# Binder design notes: ubiquitin-like domain-containing protein (Lamiales)

Target, ubiquitin-like domain-containing protein: MKLVAELLTGSLFYVEVKEDDTVGDLKREIGDQENLPTDRLIFILDDFYNNRTLMDNNETPLKDYGVRDSSHIYIFFEPADDIDSPTSCPKDSASNEPSSPNAAVT

Starting binder, 77-residue minibinder: SSSSSISKKIRKILKKLLKIFKEFFKKYKKKNSEKQAIYEVFKDKEFRNKVIKVAKENGASKDEVNYLFYLLLMEVQ

A model of the two together, with the target as the first chain:
Amino acid sequence: MKLVAELLTGSLFYVEVKEDDTVGDLKREIGDQENLPTDRLIFILDDFYNNRTLMDNNETPLKDYGVRDSSHIYIFFEPADDIDSPTSCPKDSASNEPSSPNAAVT
Amino acid sequence: SSSSSISKKIRKILKKLLKIFKEFFKKYKKKNSEKQAIYEVFKDKEFRNKVIKVAKENGASKDEVNYLFYLLLMEVQ
Repeated sequence: MKLVAELLTGSLFYVEVKEDDTVGDLKREIGDQENLPTDRLIFILDDFYNNRTLMDNNETPLKDYGVRDSSHIYIFFEPADDIDSPTSCPKDSASNEPSSPNAAVT
Repeated sequence: SSSSSISKKIRKILKKLLKIFKEFFKKYKKKNSEKQAIYEVFKDKEFRNKVIKVAKENGASKDEVNYLFYLLLMEVQ
């Protein structure tokens, strides 16, 4: 079955999945196709009854959320930051080479 | 010291986006139930473009703009 996927920032695309695929399978497929962070994807199903359903259980088959051919999925993703441990943030960028091309001079 | 500046930045921007949402919501509420009006606002291209513009003007990255749409949707539903 073919789904319509959309980011509200302007990206719109089709994704093809099997009828027995799970939410996790869809996340993997979209992450690979669109080069998105698979582990931080958030899907909201936009159904025919103007309901929006958060599909947050990766093991649940898509059909159990009511996904079918031509279903419309809104795609979001979490930022990677804002962990409960801010002390592990990198602070310096001293790993890159400082360029000093002055090798002929003493 | 107390520096969740990214969270504080995101919250400040979200408050501005809620004002934009309410503006567009009034347009759709005239002909629709509250639930349907919320649904229609998020389909409106003018709304989406204004959210993107305002979020970026206030320092949101492209990824943060996408996340702000999610936060906005969760706030109003």

Every structure and every binding effect on this page is computed; none has been measured at the bench.

## Round 1: D63G/F69Y

Both edits fall on helix 4 of the binder. D63 packs on the target's F77, and F69 sits against the target's L8, T9 and F76. The first edit removes an acidic side chain, and the second adds a hydroxyl to an aromatic ring.

The result is a large predicted loss, and the working design stays as it is. The model no longer places the binder with confidence, so no new contacts can be read. A likely factor is the polar hydroxyl arriving at a largely greasy contact, but the pair can't be split here.

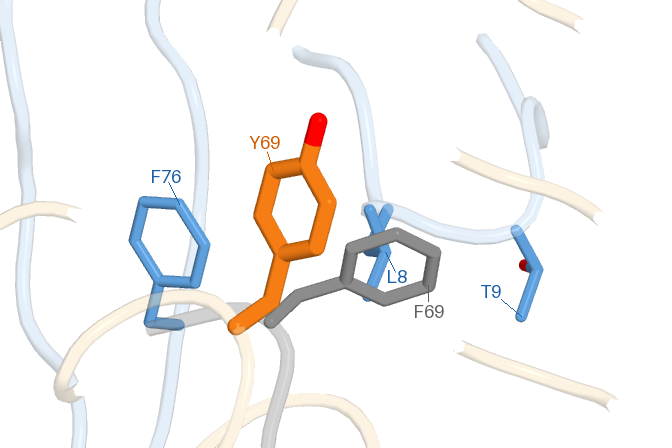
Close-up of F69Y, with the old side chain in gray, the new one in orange and the target's L8, T9 and F76 in blue. These views use one predicted model apiece and draw its polar contacts as dashes; a bond that most other predictions lack is treated as absent in the text.

## Round 2: K43E/R48A

K43, on helix 2, only grazes the target's Y74. R48, on helix 3, forms a salt bridge with the target's E6. The edits turn one basic residue acidic and cut the other back to a methyl group.

Predicted binding is far weaker, and neither edit is carried forward. Again there is no trustworthy placement to read contacts from. Charge offers a plausible reason: the binder loses its positive partner for E6 and gains a negative charge nearby. Which edit matters more is not settled by this round.

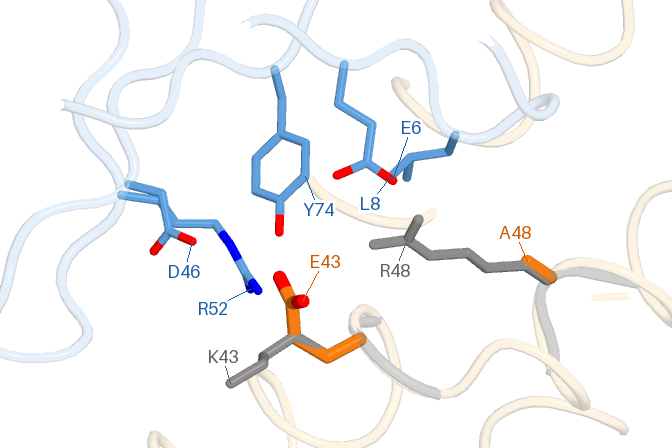
Close-up of R48A and K43E, the variant laid onto the earlier design's pose, with the target's E6, L8, D46, R52 and Y74.

## Round 3: R48I

This round changes R48 alone. The arginine, which pairs with the target's E6, becomes isoleucine, a branched side chain with no charge.

The modelled interaction gets much weaker, and the working design keeps R48. The binder's position is once more too uncertain to describe. Since nothing else changes, the loss belongs to this edit, and the missing positive charge opposite E6 is the likely cause. Isoleucine's greasy bulk does not make up for it.

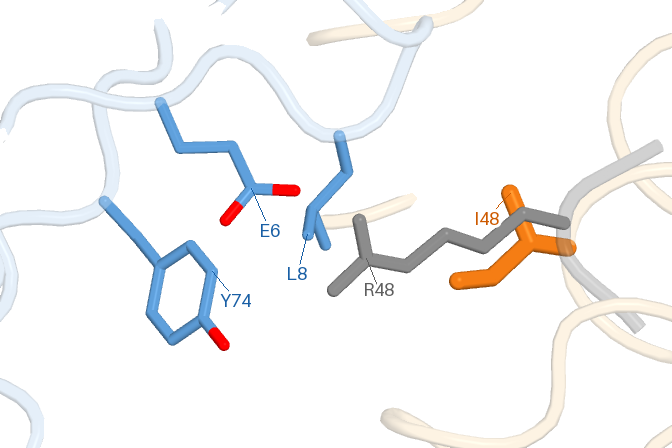
Close-up of R48I, with the target's E6, L8 and Y74.

## Round 4: L14F/Y39H

L14 lies on helix 1 and has no steady contact with the target. Y39, on helix 2, hydrogen-bonds to the target's D46, packs on D46, N50 and R52, and makes a backbone hydrogen bond to R52. The edits enlarge the first side chain and swap the second for a smaller, more polar ring.

Predicted binding is about level with the working design, which stays unchanged. F14 still has no steady contact. H39 packs on the target's N50 and hydrogen-bonds to R52, while the binder's unedited L73 now reaches I44 and F76. Those new contacts may offset what Y39 gave up.

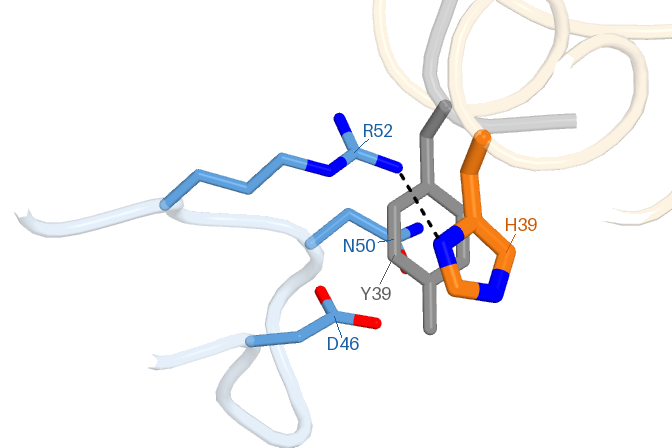
Close-up of Y39H, with the target's D46, N50 and R52.

## Round 5: I38T

I38 is on helix 2, where it only brushes the target's R52. Threonine is similar in shape but carries a hydroxyl in place of some of the greasy surface.

The model sees no clear difference, and I38 remains. T38 touches R52 just as lightly as I38 did. A side chain with so little contact probably has little to lose when its polarity changes.

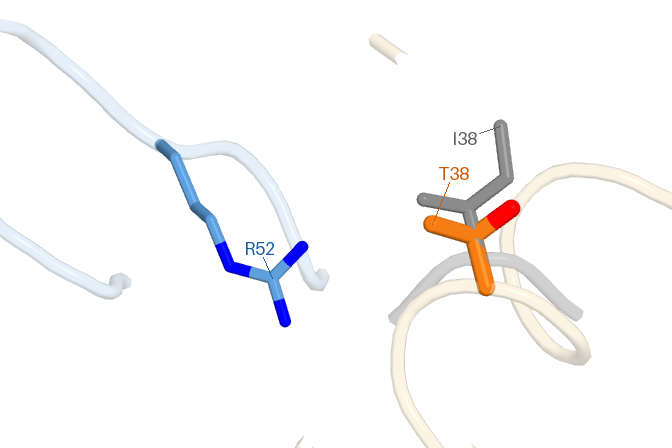
Close-up of I38T, with the target's R52.

## Round 6: Q36E/Y67H

Q36, on helix 2, hydrogen-bonds to the target's N50. Y67, on helix 4, packs on the target's E78 and P79. Glutamate brings a negative charge to the first position, and histidine puts a smaller ring at the second.

This pair brings a predicted loss, so both original residues stay. E36 is left with only a slight touch on N50. H67 gains a hydrogen bond to the backbone of the target's F77 and still packs on P79, but its contact with E78 is gone. The lost Q36 hydrogen bond and the smaller ring could each contribute.

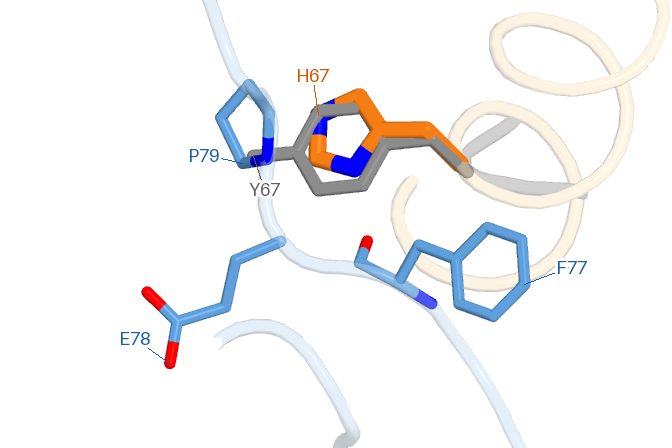
Close-up of Y67H, with the target's F77, E78 and P79.

## Round 7: Q36V/I52V/D63G/Q77R

Four positions change together. Q36 hydrogen-bonds to the target's N50, I52 on helix 3 packs on T9, D63 on helix 4 packs on F77, and Q77, in the loop at the binder's end, lightly touches R52.

Predicted binding is weaker, and none of the four is kept. V36 and R77 have no steady contact, while V52 and G63 are reduced to faint touches on T9 and F77. L73 does gain packing on the target's I44. Smaller side chains at 36, 52 and 63 probably leave less surface to hold on with, though no single edit can be blamed.

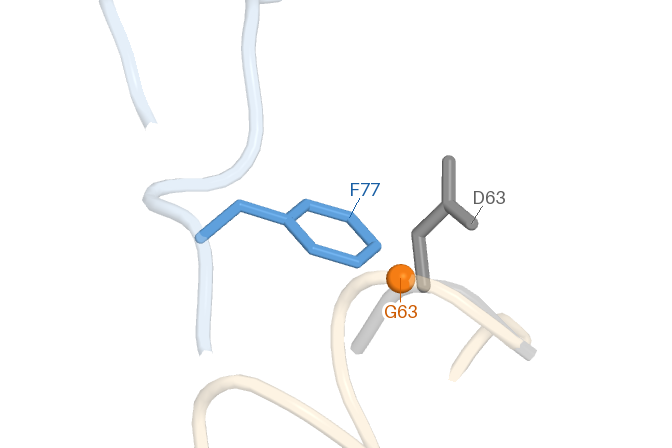
Close-up of D63G, with the target's F77.

## Round 8: K35P/Y39V/Y67F/L73Y

This set touches helices 2 and 4. K35 hydrogen-bonds to and packs on the target's N51, and Y39 engages D46, N50 and R52. Y67 packs on E78 and P79, and L73 packs on R52.

The modelled interaction gets weaker, and the working design is unchanged. P35 merely grazes R52, and V39 now packs on F48. F67 holds the same contacts as Y67, while Y73 reaches I44 and F76 as well as R52. Elsewhere, D63 forms a salt bridge with the target's R40, but N66 loses its hydrogen bonds to the backbone of I75 and F77 and its packing on F76. That lost polar anchoring may outweigh the gains; which edit causes it is unclear.

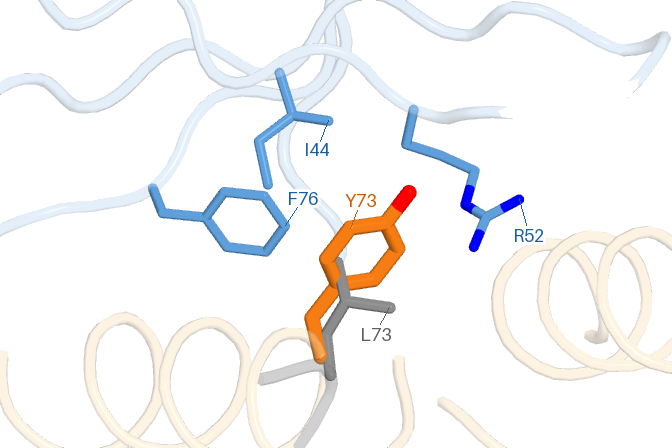
Close-up of L73Y, with the target's I44, R52 and F76.

## Round 9: I10L/K16L/Y39H/E64Q

I10 and K16 are on helix 1 and E64 is on helix 4; none has a steady contact with the target. Y39 is the tyrosine that bonds to D46 and packs on D46, N50 and R52. Its change to histidine returns here in new company.

This set gives a predicted gain, and all four edits enter the working design. L10 and L16 still don't touch the target. H39 keeps only its packing on N50, whereas Q64 now packs on P79. Losing a negative charge at 64 may help that side chain settle against the proline, but the contacts don't show which edit drives the gain.

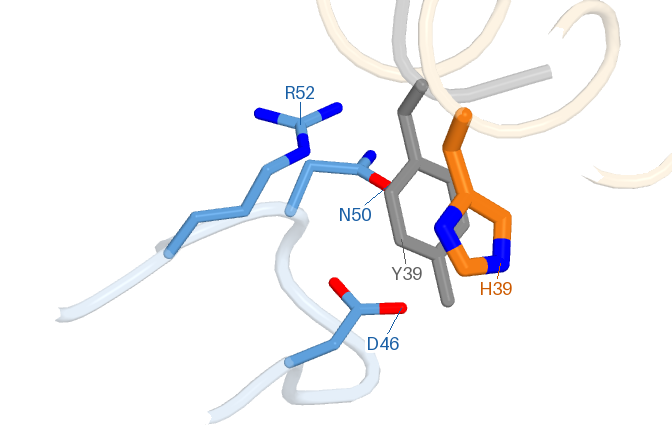
Close-up of Y39H, with the target's D46, N50 and R52.

## Round 10: N66T/L73Q

N66, on helix 4, hydrogen-bonds to the backbone of the target's I75 and F77 and packs on F76 and F77. L73, one helix further along the same face, packs on R52. Threonine is shorter than asparagine and has no amide; glutamine is polar where leucine is greasy.

A large predicted loss follows, and the working design keeps N66 and L73. The model offers no reliable pose. Losing the amide that bonds to the target strand is a reasonable suspect, with the polar change at 73 as a possible second.

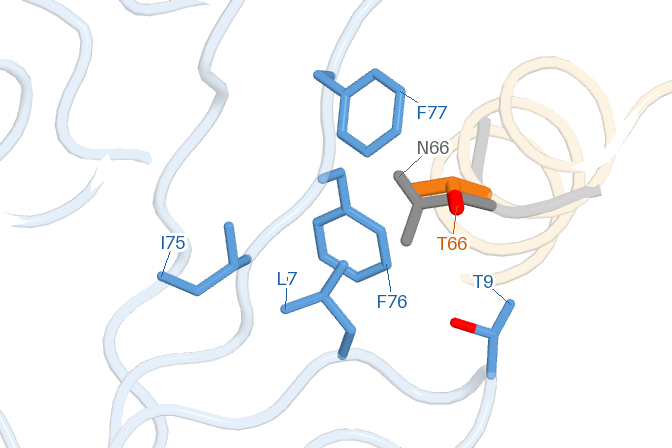
Close-up of N66T, the variant laid onto the earlier design's pose, with the target's L7, T9, I75, F76 and F77.

## Round 11: R48L/Y67D

R48 still forms its salt bridge with the target's E6. Y67 now packs on I42 as well as E78 and P79. The edits put a neutral, greasy side chain at 48 and a small acidic one at 67.

Predicted binding is much weaker, and both edits are dropped. The new placement is too doubtful to interpret. Leucine, like the isoleucine of round 3, cannot pair with E6, which probably accounts for part of the loss. Aspartate also brings a negative charge close to the target's E78.

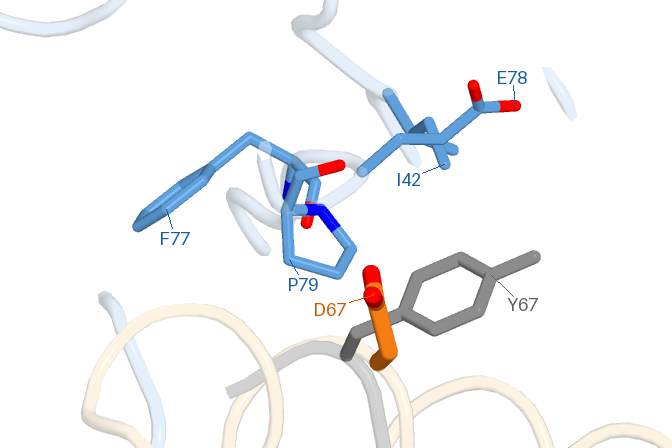
Close-up of Y67D, the variant laid onto the earlier design's pose, with the target's I42, F77, E78 and P79.

## Round 12: R48H/N66F

The same R48 is paired this time with N66, the asparagine that bonds to the backbone of the target's I75 and F77. Histidine is shorter than arginine and usually less charged; phenylalanine is larger than asparagine and has no polar group.

The model predicts a large loss, and the working design stands. No contacts can be assigned with confidence. F66 cannot form the side-chain hydrogen bonds N66 made, and H48 is a weaker candidate for pairing with E6. Both probably matter, but their shares are unknown.

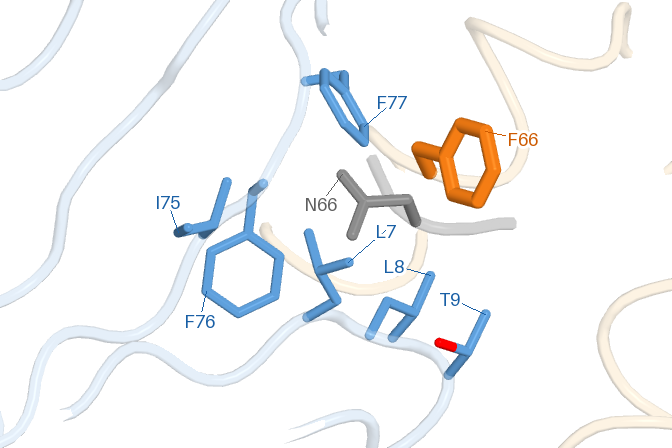
Close-up of N66F, with the target's L7, L8, T9, I75, F76 and F77.

## Round 13: V65T/L73M

Both positions are on helix 4. V65 packs on the target's T9, and L73 packs on R52. Threonine is close to valine in size but more polar, while methionine is longer and more flexible than leucine.

Predicted binding is stronger, and both edits join the working design. T65 still packs on T9. M73 holds R52 and also reaches I44, Y74 and F76. The wider nonpolar contact at 73 is the likelier source of the gain, although V65T is not tested apart from it.

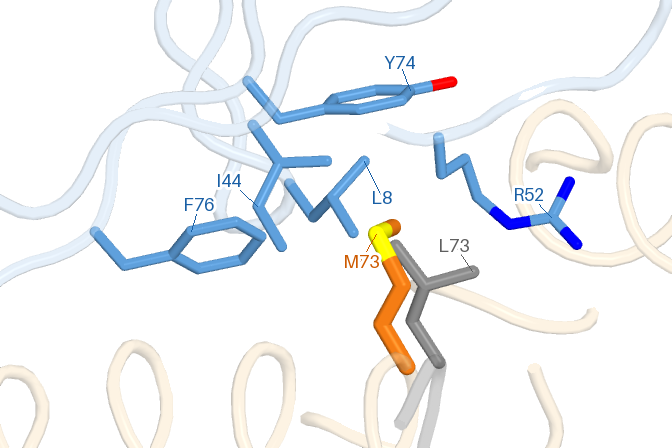
Close-up of L73M, with the target's L8, I44, R52, Y74 and F76.

## Round 14: Q36M

In the current working design, Q36 barely meets the target's N50. Methionine is similar in length but has no group suited to strong hydrogen bonding.

The prediction hardly moves, and Q36 stays. M36 makes the same faint contact with N50. With no firm hydrogen bond in place beforehand, there is probably little for this edit to break.

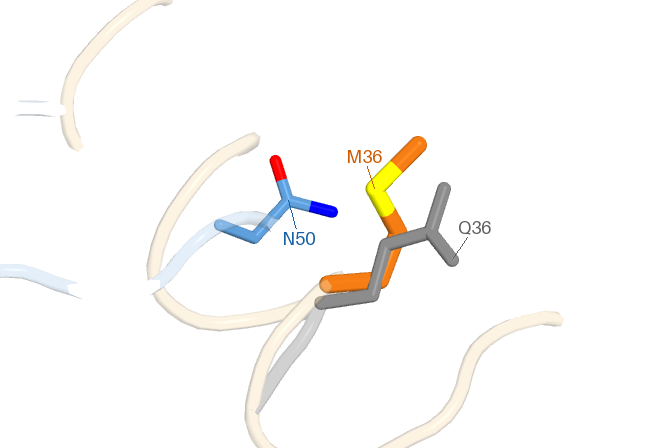
Close-up of Q36M, the old binder laid onto the new pose, with the target's N50.

## Round 15: E40L

E40 is on helix 2 and has no steady contact with the target. Leucine replaces its negative charge with a greasy side chain.

The outcome is a predicted gain, and E40L is carried forward. L40 does not touch the target steadily either. The one visible change is at Q36, which again hydrogen-bonds to N50. That may help, but the contacts explain this result only in part.

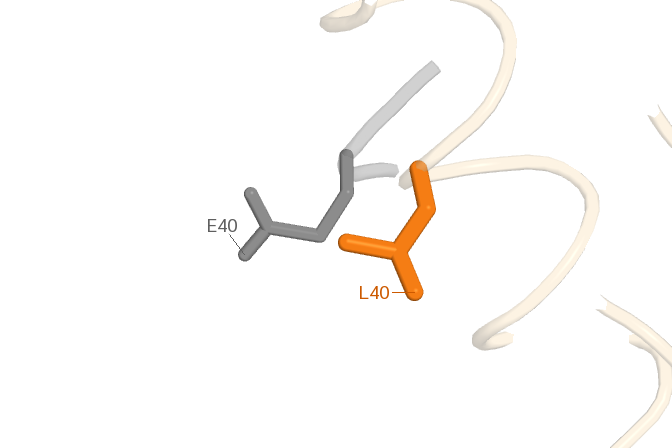
Close-up of E40L, where no target residue is close enough to be drawn.

## Round 16: Q36H/Y67I

Q36 now has its hydrogen bond to the target's N50, and Y67 packs on I42, E78 and P79. The edits place a ring at 36 and take one away at 67.

Predicted binding drops sharply, and neither edit is adopted. H36 still bonds to N50 and packs on it too, so its contacts look sound. I67 touches only P79. The loss of the broad aromatic side chain at 67 is therefore the likelier reason, though the edits are not separated.

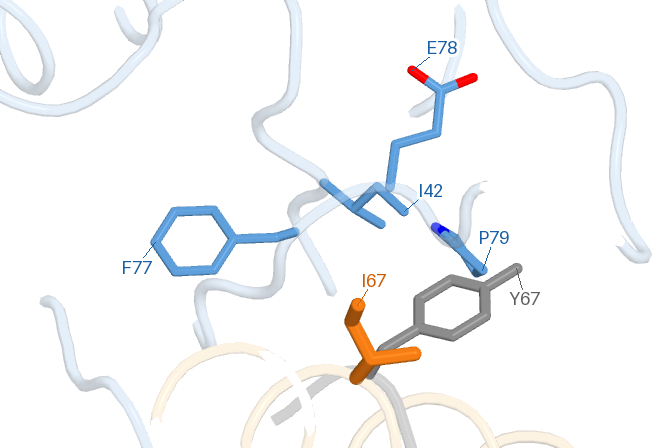
Close-up of Y67I, with the target's I42, F77, E78 and P79.

## Round 17: K35P

K35, near the start of helix 2, hydrogen-bonds to the target's N51. Proline, seen earlier within the set of round 8, is tried here alone. It removes the positive charge and stiffens the chain.

The modelled interaction gets stronger, and K35P enters the working design. P35 packs on N50 and makes a backbone hydrogen bond to R52. Q36, H39 and L40 all now pack on the target's F48, while Q36 gives up its bond to N50 and H39 its packing there. More contact with the aromatic F48 probably outweighs those losses.

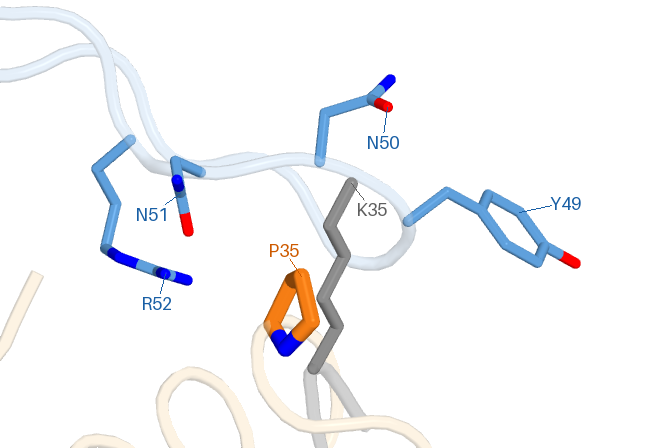
Close-up of K35P, with the target's Y49, N50, N51 and R52.

## Round 18: Q36M/I38T/K45S/D63E

Q36 packs on the target's F48, I38 on R52 and D63 on F77; K45, on helix 3, has no steady contact. The edit at 63 keeps the charge but lengthens the side chain.

The result is a large predicted loss, and the working design is left alone. M36 moves to N50, T38 still packs on R52, and S45 touches nothing steadily. E63 forms a salt bridge with the target's R40. P35 loses both its contacts, and H39 trades F48 for N50. Weaker hold on F48 may contribute, but the contacts do not fully explain so large a drop.

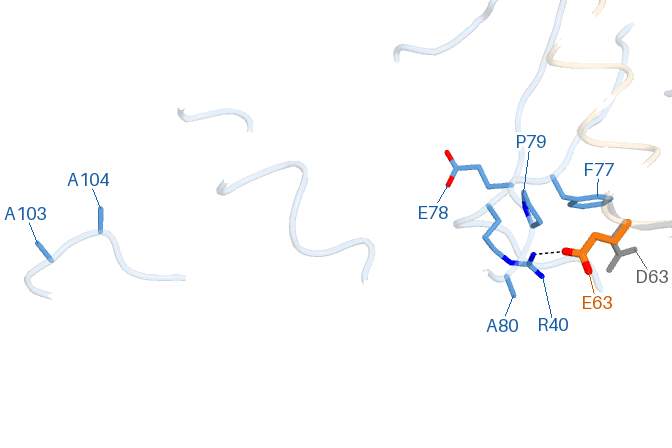
Close-up of D63E, with the target's R40, F77, E78 and P79 among the residues drawn.

## The final design

The working design from round 17 is the best overall, and its predicted binding is far stronger than the start's. It carries I10L, K16L, K35P, Y39H, E40L, E64Q, V65T and L73M.

Final binder: SSSSSISKKLRKILKLLLKIFKEFFKKYKKKNSEPQAIHLVFKDKEFRNKVIKVAKENGASKDQTNYLFYLLMMEVQ

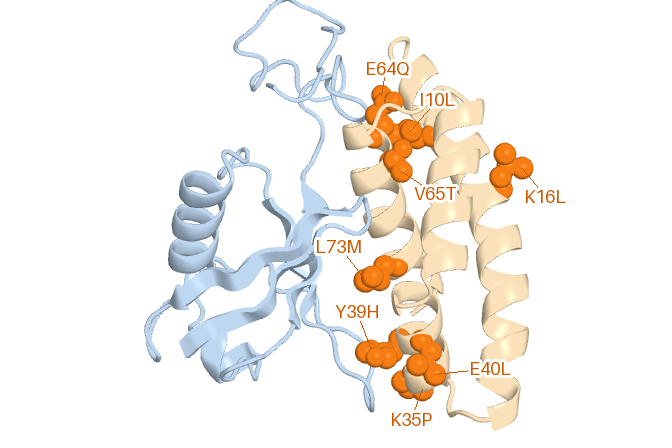
The whole final complex, with the target in pale blue, the binder in pale orange and the side chains that differ from the start as orange spheres.

## What this target wants from a binder

The predictions favor a positive charge facing the target's E6. R48 supplies it, and every replacement tried there comes with a large predicted loss, including isoleucine on its own. K43 also pairs with E6 and D46 in the final model, so an acidic residue there looks unwise, though K43E is only tried beside R48A.

Helix 4 carries much of the rest. Position 66 seems to want asparagine, whose side chain bonds to the backbone of I75 and F77; threonine and phenylalanine both fail in pairs. Position 67 favors a broad aromatic ring against I42, E78 and P79. Histidine, aspartate and isoleucine all appear in losing pairs, and phenylalanine keeps the contacts only within a losing set. F69 and Y70 cover the greasy patch around L8, I44 and F76, where added polarity is a risk. At 73, a long, flexible, nonpolar side chain such as methionine looks best. D63 is best left alone, since glycine and glutamate appear only in losing combinations.

Helix 2 is more forgiving. Proline at 35 and leucine at 40 each help when tested alone in the later designs, and the final model has this stretch packing on F48. Histidine is accepted at 39. Position 36 tolerates methionine by itself, but glutamate, valine and histidine there all come in losing sets, so the case against them is unproven.